Q: The target is a peptidase S53 domain-containing protein from a Chloroflexota bacterium: MTFLSSSGDNGATDYTDLPATKLSPTATTSFPADDPWVTSVGGTSMIRNGTTIQEKVWNSNGGGSGGGFSDFFTAPAFQKALPASVQSLLKNRRGVPDVAGDADPLTGMVSYQDGTWILAGGTSASAPLWAGLIAIANQMAGHPLGFINPGLYKLSQSSNYTQDFHDITNGNNSVNYKGVTVPGYSAVPGWDPTTGLGTPNAEKLLPDLIAAMK

The starting design is a 74-residue minibinder: QRVRDFDPPFVDVPGEPMTARFRVRIDDGDGDVKDARVLIELIDRDGNVIDSRLFAATVRNEVVVIDSDRELDH

Modelled complex:
């Protein structure tokens, strides 16, 4: 089985209590997104500019892509192989998210729920998109891929990375809403703590992921 | 109902190494399910469950989406 979770909707922080009422005043990752055996999915905003689509870190309308570094889990093997510049950020912590998808409600993602139309958004929308992609990959492979993080991160270090992913290099997940101000992280080339490896180019990614998991 | 356990290798945490056990319960009887639950247990090296959390989930084609916004009482 492949386990997916959203990275959270509170940018560089998360709630500290159950039920969720108060955001942490310090940077905090979400559980189960920071579990090393979960593939965590962050959020992007898609901006159409004429015929060009640009992507940046989702951080709008009182929410943003969950991401940062776990205070609980150390860096798993699949993140220890990332470049030295990323290792300096990780500091032997599990980085979140692993990947991303469209999550911005202001970019007009509409879904039908319980007999009404709603404006769907947040990383609750991006995680099911990735689930659909992996379900297709399982059918293409003729067997379940299982734990996909090693394959995803292997591709990120290959010549296929820029074809398989749209790398996100613009935006940040800093929080200035819901009663807190929490400095977040900026998107950078390669893996980053806002959108991970980036968003999928499914036509290239799915065959390459299946091959990488062999 | 079908129950499936997933027991990954231990990972390092501050203090003691541990792993997560994922117990996926599928309450459909028919296979593909939109209404599932995932129990995540944190397990120490001696096999003791030191923490557990239950989430609503969906399961399709061997893919589980854990609904982190729907933690369940257990």
């Amino acid at each position: 089985m492949t386990f997916l979770s959203s990275s959270g909707d509170n940018g560089a922080t998360d709630y500290t209590d159950l039920p969720a009422t108060k955001l942490s005043p310090t940077a905090t990752t979400s559980f189960p997104a920071d579990d090393p055996w979960v593939t965590s999915v962050g959020g992007t905003s898609m901006i159409r500019n004429g015929t060009t689509i640009q992507e940046k870190v989702w951080n709008s309308n009182g929410g943003g892509s969950g991401g940062g570094f776990s205070d609980f889990f150390t860096a798993p093997a699949f993140q220890k192989a990332l470049p030295a510049s990323v290792q300096s950020l990780l500091k032997n912590r599990r980085g979140v998210p692993d990947v991303a998808g469209d999550a911005d409600p202001l970019t007009g993602m509409v879904s039908y729920q319980d007999g009404t139309w709603i404006l769907a958004g947040g990383t609750s929308a991006s995680a099911p998109l990735w689930a659909g992609l992996i379900a297709i990959a399982n059918q293409m492979a003729g067997h379940p891929l299982g734990f996909i993080n090693p394959g995803l991160y292997k591709l990120s270090q290959s010549s296929n990375y820029t074809q398989d992913f749209h790398d996100i290099t613009n935006g940040n997940n800093s929080v200035n809403y819901k009663g807190v101000t929490v400095p977040g992280y900026s998107a950078v080339p390669g893996w980053d703590p806002t959108t991970g490896l980036g968003t999928p180019n499914a036509e290239k990614l799915l065959p390459d992921l299946i091959a990488a998991m062999k | 109902q079908r129950v499936r356990d997933f027991d990954p290798p231990f990972v390092d945490v501050p203090g003691e190494p541990m792993t997560a056990r994922f117990r996926v319960r599928i309450d459909d009887g028919d296979g593909d399910v939109k209404d599932a639950r995932v129990l995540i247990e944190l397990i120490d090296r001696d096999g003791n469950v030191i923490d557990s959390r239950l989430f609503a989930a969906t399961v399709r084609n061997e893919v589980v989406v854990i609904d982190s916004d729907r933690e369940l009482d257990h």

What is the site like?

A: It is largely hydrophobic. The target offers a strand carrying Met1, Phe3 and Leu4, a helix carrying Ala131, Ile134 and Ala135, and loops bearing Phe31, Pro32, Trp37, Phe72 and Phe73, with Asp9, Asp14 and Asp35 nearby. Binder residues 62 to 66 pair with that strand through backbone hydrogen bonds. All structures and binding outcomes here are computed predictions, not measurements.

Q: Is binding impaired by changing the binder's proline 8 to serine, phenylalanine 22 to tyrosine and phenylalanine 55 to methionine?

A: Yes, severely, in the prediction. The pose shifts. Tyr22 trades the target's Phe3, Trp37 and Val38 for Asp35, while Met55 loses target Phe31 and only grazes Pro32. Ser8 still meets target Trp37. Lost aromatic packing is a likely cause.

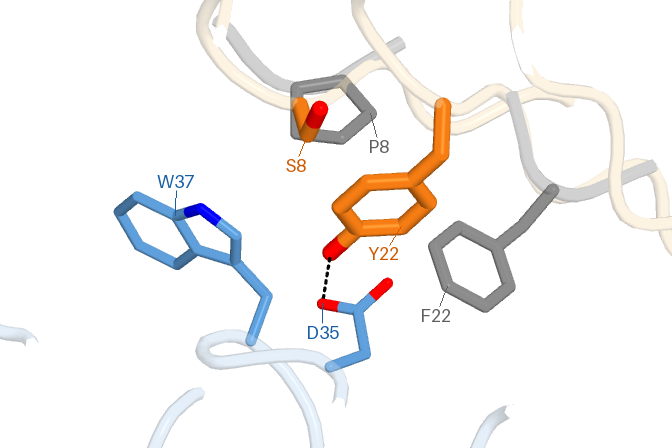
Phenylalanine 22 to tyrosine and proline 8 to serine near target Asp35 and Trp37, with the old binder laid onto the new pose (old side chains gray, new orange, target blue). Dashes in these pictures mark polar contacts in a single prediction; the text follows the consensus of the predictions, so the two can differ.

Q: If we swap phenylalanine 22 to leucine, phenylalanine 55 to leucine and glutamate 62 to phenylalanine, does the binder hold on differently?

A: Yes, its predicted hold is far weaker. No reliable pose emerges, so new contacts cannot explain it. Both rings that lay against the target's hydrophobic surface are gone, as is the glutamate beside target Met1 and Pro144.

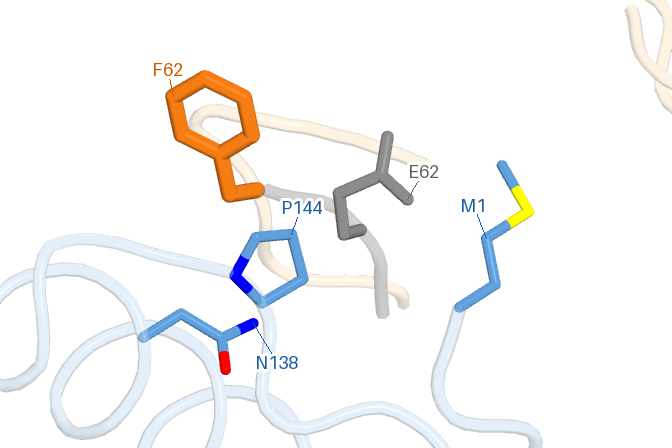
Glutamate 62 to phenylalanine, laid onto the earlier pose near target Met1, Asn138 and Pro144.

Q: Would a design with valine 24 to tryptophan, glutamate 62 to tryptophan and valine 64 to glutamine beat the incumbent, our best so far?

A: Probably not; it should fall far short. Again the pose is uncertain. Both valines packed against target Met1 and Phe3, where bulkier replacements may not fit.

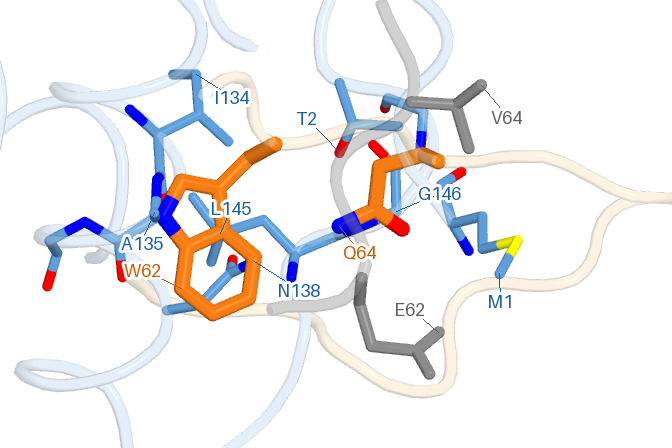
Valine 64 to glutamine and glutamate 62 to tryptophan, laid onto the earlier pose near target Met1, Thr2 and Asn138.

Q: Does binding suffer with valine 11 to threonine, glutamate 62 to aspartate and serine 68 to lysine?

A: No, predicted binding improves, and this becomes the incumbent. Ser68 hardly reached the target; Lys68 packs against its Gly8 and Pro32 and forms a salt bridge with its Asp14. That charge pairing plausibly drives the gain, since Asp62 keeps the glutamate's contacts and Thr11 sheds most of the valine's packing.

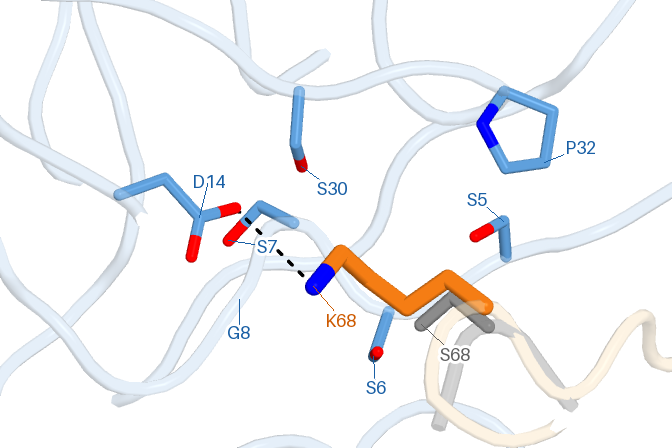
Serine 68 to lysine, with target Gly8, Asp14 and Pro32.

Q: Does the hold change with phenylalanine 6 to leucine, phenylalanine 10 to tyrosine and isoleucine 66 to glutamine?

A: Yes, the modelled hold is much weaker. Leu6 leaves target Phe3 for Met1, and Tyr10, like its predecessor, only brushes target Trp37. Gln66 adds hydrogen bonds to target Ser5 and Ser6, but burying a polar amide against Phe3 and Pro32 may cost more than they return.

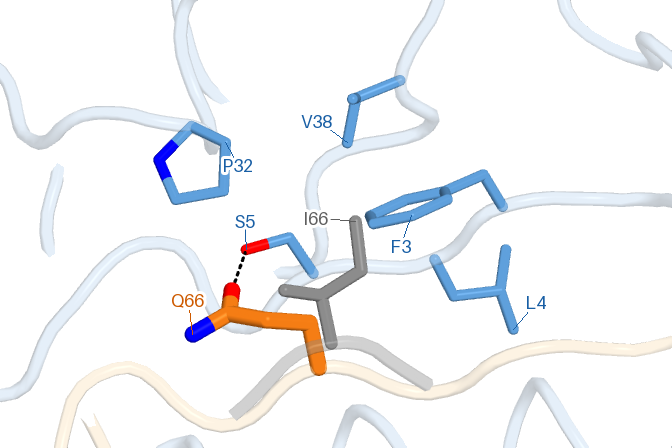
Isoleucine 66 to glutamine, with target Phe3, Ser5 and Pro32.

Q: Would phenylalanine 6 to isoleucine with aspartate 69 to histidine outdo the incumbent?

A: Probably not; it is expected to fall short. Ile6 keeps target Phe3 and adds Met1, while His69, like the aspartate, makes only glancing contact. Binder Arg60 loses target Ala135, but the contacts offer no clear explanation.

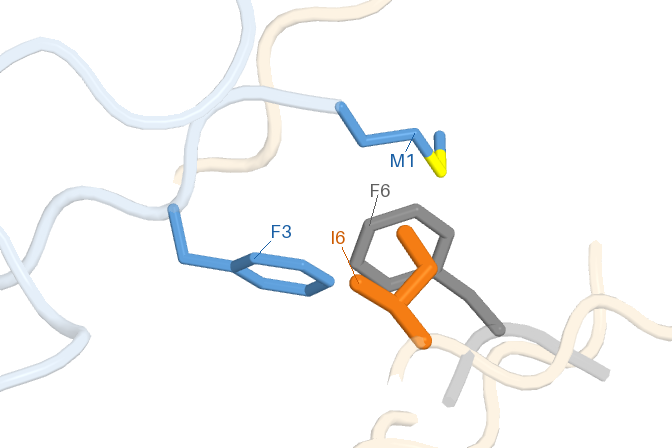
Phenylalanine 6 to isoleucine, with target Met1 and Phe3.

Q: Is binding impaired by threonine 11 to valine, aspartate 62 to glycine and lysine 68 to proline?

A: Yes, predicted binding drops sharply, and the pose moves. Val11 packs against target Trp37 again, but Pro68 cannot bridge to target Asp14. Gly62 keeps its backbone bond to target Thr2 while losing Met1 and Pro144. Either loss could matter.

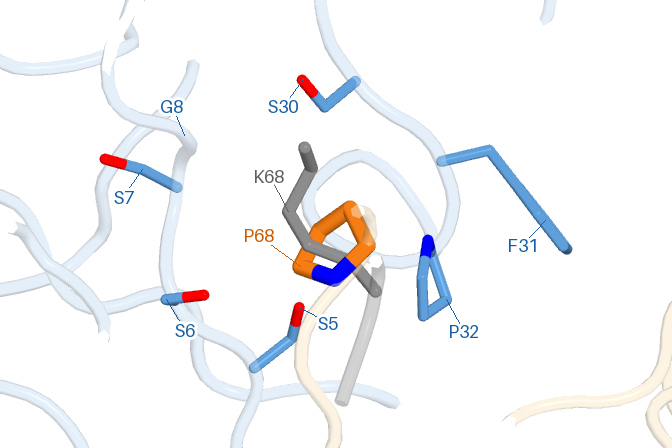
Lysine 68 to proline, with target Ser5, Ser6, Phe31 and Pro32.

Q: Does the grip differ with leucine 42 to phenylalanine and aspartate 62 to glycine?

A: Yes, the computed grip loosens. Leu42 reached target Phe31, Phe72 and Phe73, whereas the larger ring meets only Phe31. Gly62 again gives up its packing, so the blame may be shared.

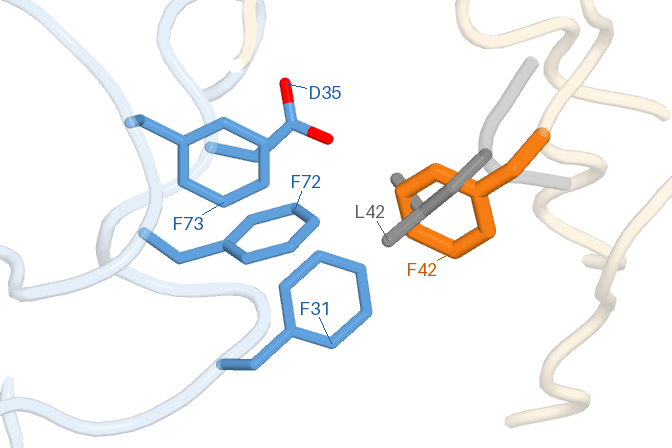
Leucine 42 to phenylalanine, with target Phe31, Phe72 and Phe73.

Q: Would arginine 4 to glutamate, phenylalanine 10 to proline and valine 64 to alanine beat the incumbent?

A: Probably not; they are predicted to be about even, so the incumbent stays. Ala64 preserves the valine's backbone bonds and its packing against target Met1 and Phe3. Glu4 loosens from target Met1, and Pro10 gives up only a faint touch on target Trp37.

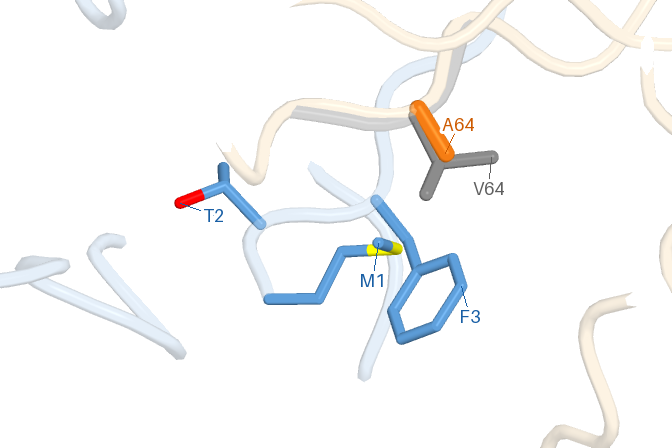
Valine 64 to alanine, with target Met1, Thr2 and Phe3.

Q: Is binding harmed by proline 8 to phenylalanine, phenylalanine 10 to tyrosine and valine 63 to alanine?

A: Not at all; predicted binding is enhanced, making this the incumbent. Phe8 spans target Phe3 and Trp37, where proline met only Trp37. Tyr10 now hydrogen-bonds to target Asp35 and packs against Pro36, Trp37 and Phe73. These gains seem to outweigh Ala63 losing target Thr2, Leu4 and Ala135.

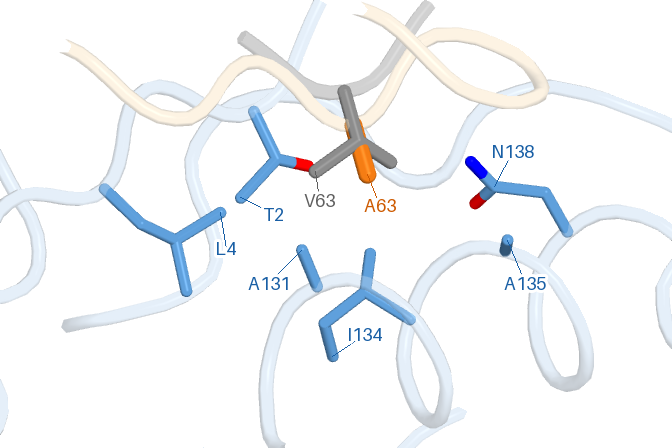
Valine 63 to alanine, with target Leu4, Ala131, Ile134 and Ala135.

Q: With arginine 53 to methionine, isoleucine 66 to phenylalanine and arginine 70 to tryptophan, does the binder hold differently?

A: Yes, far less well, by prediction. Met53 keeps target Phe31, but Trp70 forfeits the arginine's salt bridge to target Asp114 and finds no stable partner. Phe66 retains target Phe3 and Pro32 and adds Ser5, though its ring may crowd the paired strands.

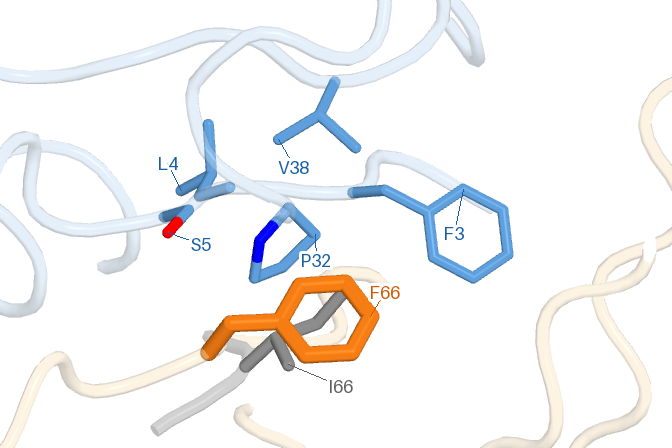
Isoleucine 66 to phenylalanine, with target Phe3, Ser5 and Pro32.

Q: Would phenylalanine 8 to glycine, aspartate 62 to glycine and alanine 63 to valine surpass the incumbent?

A: Probably not; predicted binding falls far short. Val63 regains target Leu4, but Gly8 loses target Phe3 and scarcely meets Trp37, and Gly62 loses its packing. Binder Tyr10 also lets go of target Asp35 and Phe73. The glycines are the likelier culprits.

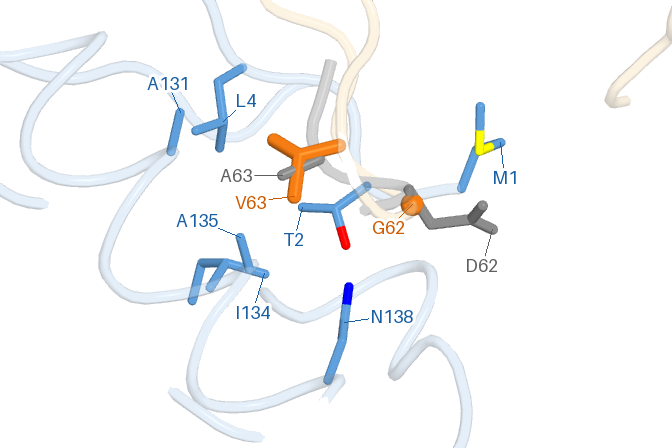
Alanine 63 to valine and aspartate 62 to glycine, with target Met1, Thr2, Leu4 and Ile134.

Q: Is binding impaired by phenylalanine 8 to lysine, aspartate 12 to tyrosine and valine 64 to isoleucine?

A: Yes, it is predicted to weaken. Lys8 keeps target Trp37 but loses Phe3. Tyr12 exchanges backbone hydrogen bonds with target Thr74 for packing against Phe72 and Phe73. Ile64 matches the valine's contacts, which points toward the other changes.

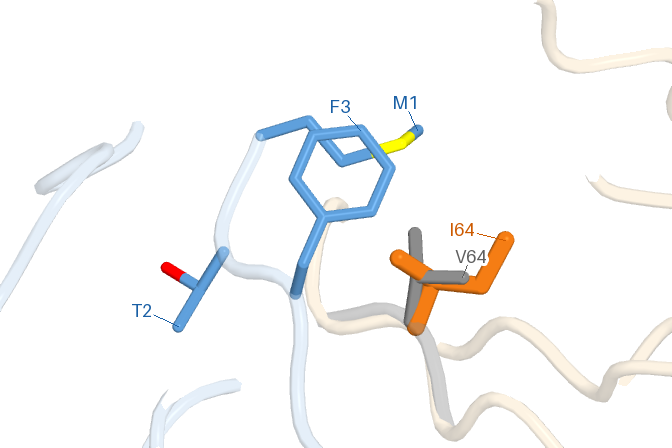
Valine 64 to isoleucine, with target Met1, Thr2 and Phe3.

Q: Does the hold differ with phenylalanine 8 to threonine and valine 38 to leucine?

A: Yes, the modelled hold weakens. Thr8 reaches only target Trp37. Leu38 packs against target Phe3, which the valine merely grazed, but binder Ile66 loses that contact. The leucine apparently cannot make up for the missing ring.

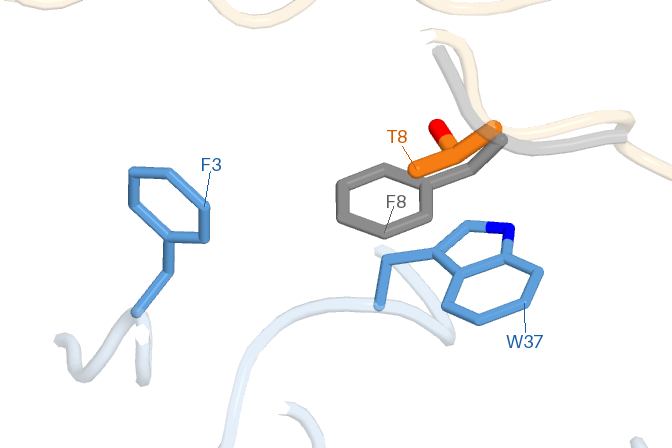
Phenylalanine 8 to threonine, with target Phe3 and Trp37.

Q: Would proline 14 to asparagine with alanine 63 to valine beat the incumbent?

A: Most likely, yes; it is predicted to bind better and takes over. Val63 adds target Thr2, Leu4 and Ala135 to the alanine's Ala131 and Ile134, plausibly filling the space between strand and helix. Position 14 has no lasting contact either way, though it might act indirectly: binder Thr11 gains backbone bonds to target Thr74, while Tyr10 loses target Asp35 and Trp37.

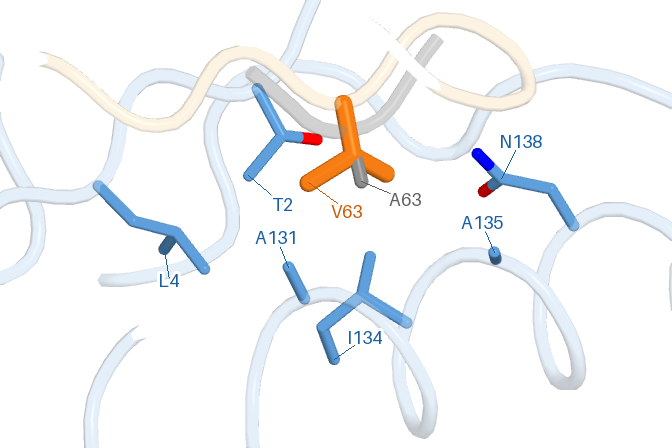
Alanine 63 to valine, with target Thr2, Leu4, Ala131, Ile134 and Ala135.

Q: Which design is best overall?

A: That last one, with a confidently modelled interface and predicted binding far better than the start. It carries Phe8, Tyr10, Thr11, Asn14, Asp62 and Lys68, with Val63 restored: QRVRDFDFPYTDVNGEPMTARFRVRIDDGDGDVKDARVLIELIDRDGNVIDSRLFAATVRNDVVVIDKDRELDH

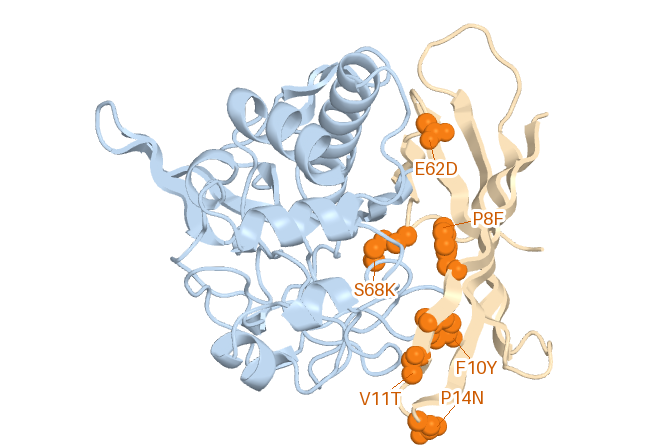
The final complex, with the target pale blue, the binder pale orange and side chains that differ from the start as orange spheres.

Q: What does this target want from a binder?

A: The predictions favor a strand at binder positions 62 to 66 paired with target Thr2 and Leu4. It carries aspartate at 62, valine at 63 against the helix, a compact hydrophobic residue at 64 and isoleucine at 66. They also favor phenylalanines at 6, 8, 22 and 55 and leucine at 42, covering target Phe3, Phe31, Trp37 and Phe73, with lysine at 68 facing target Asp14.

They disfavor glycine or large aromatics at 62, glutamine or phenylalanine at 66, and losing the rings at 8, 22 or 55. Because changes always come in groups, each preference is an inference.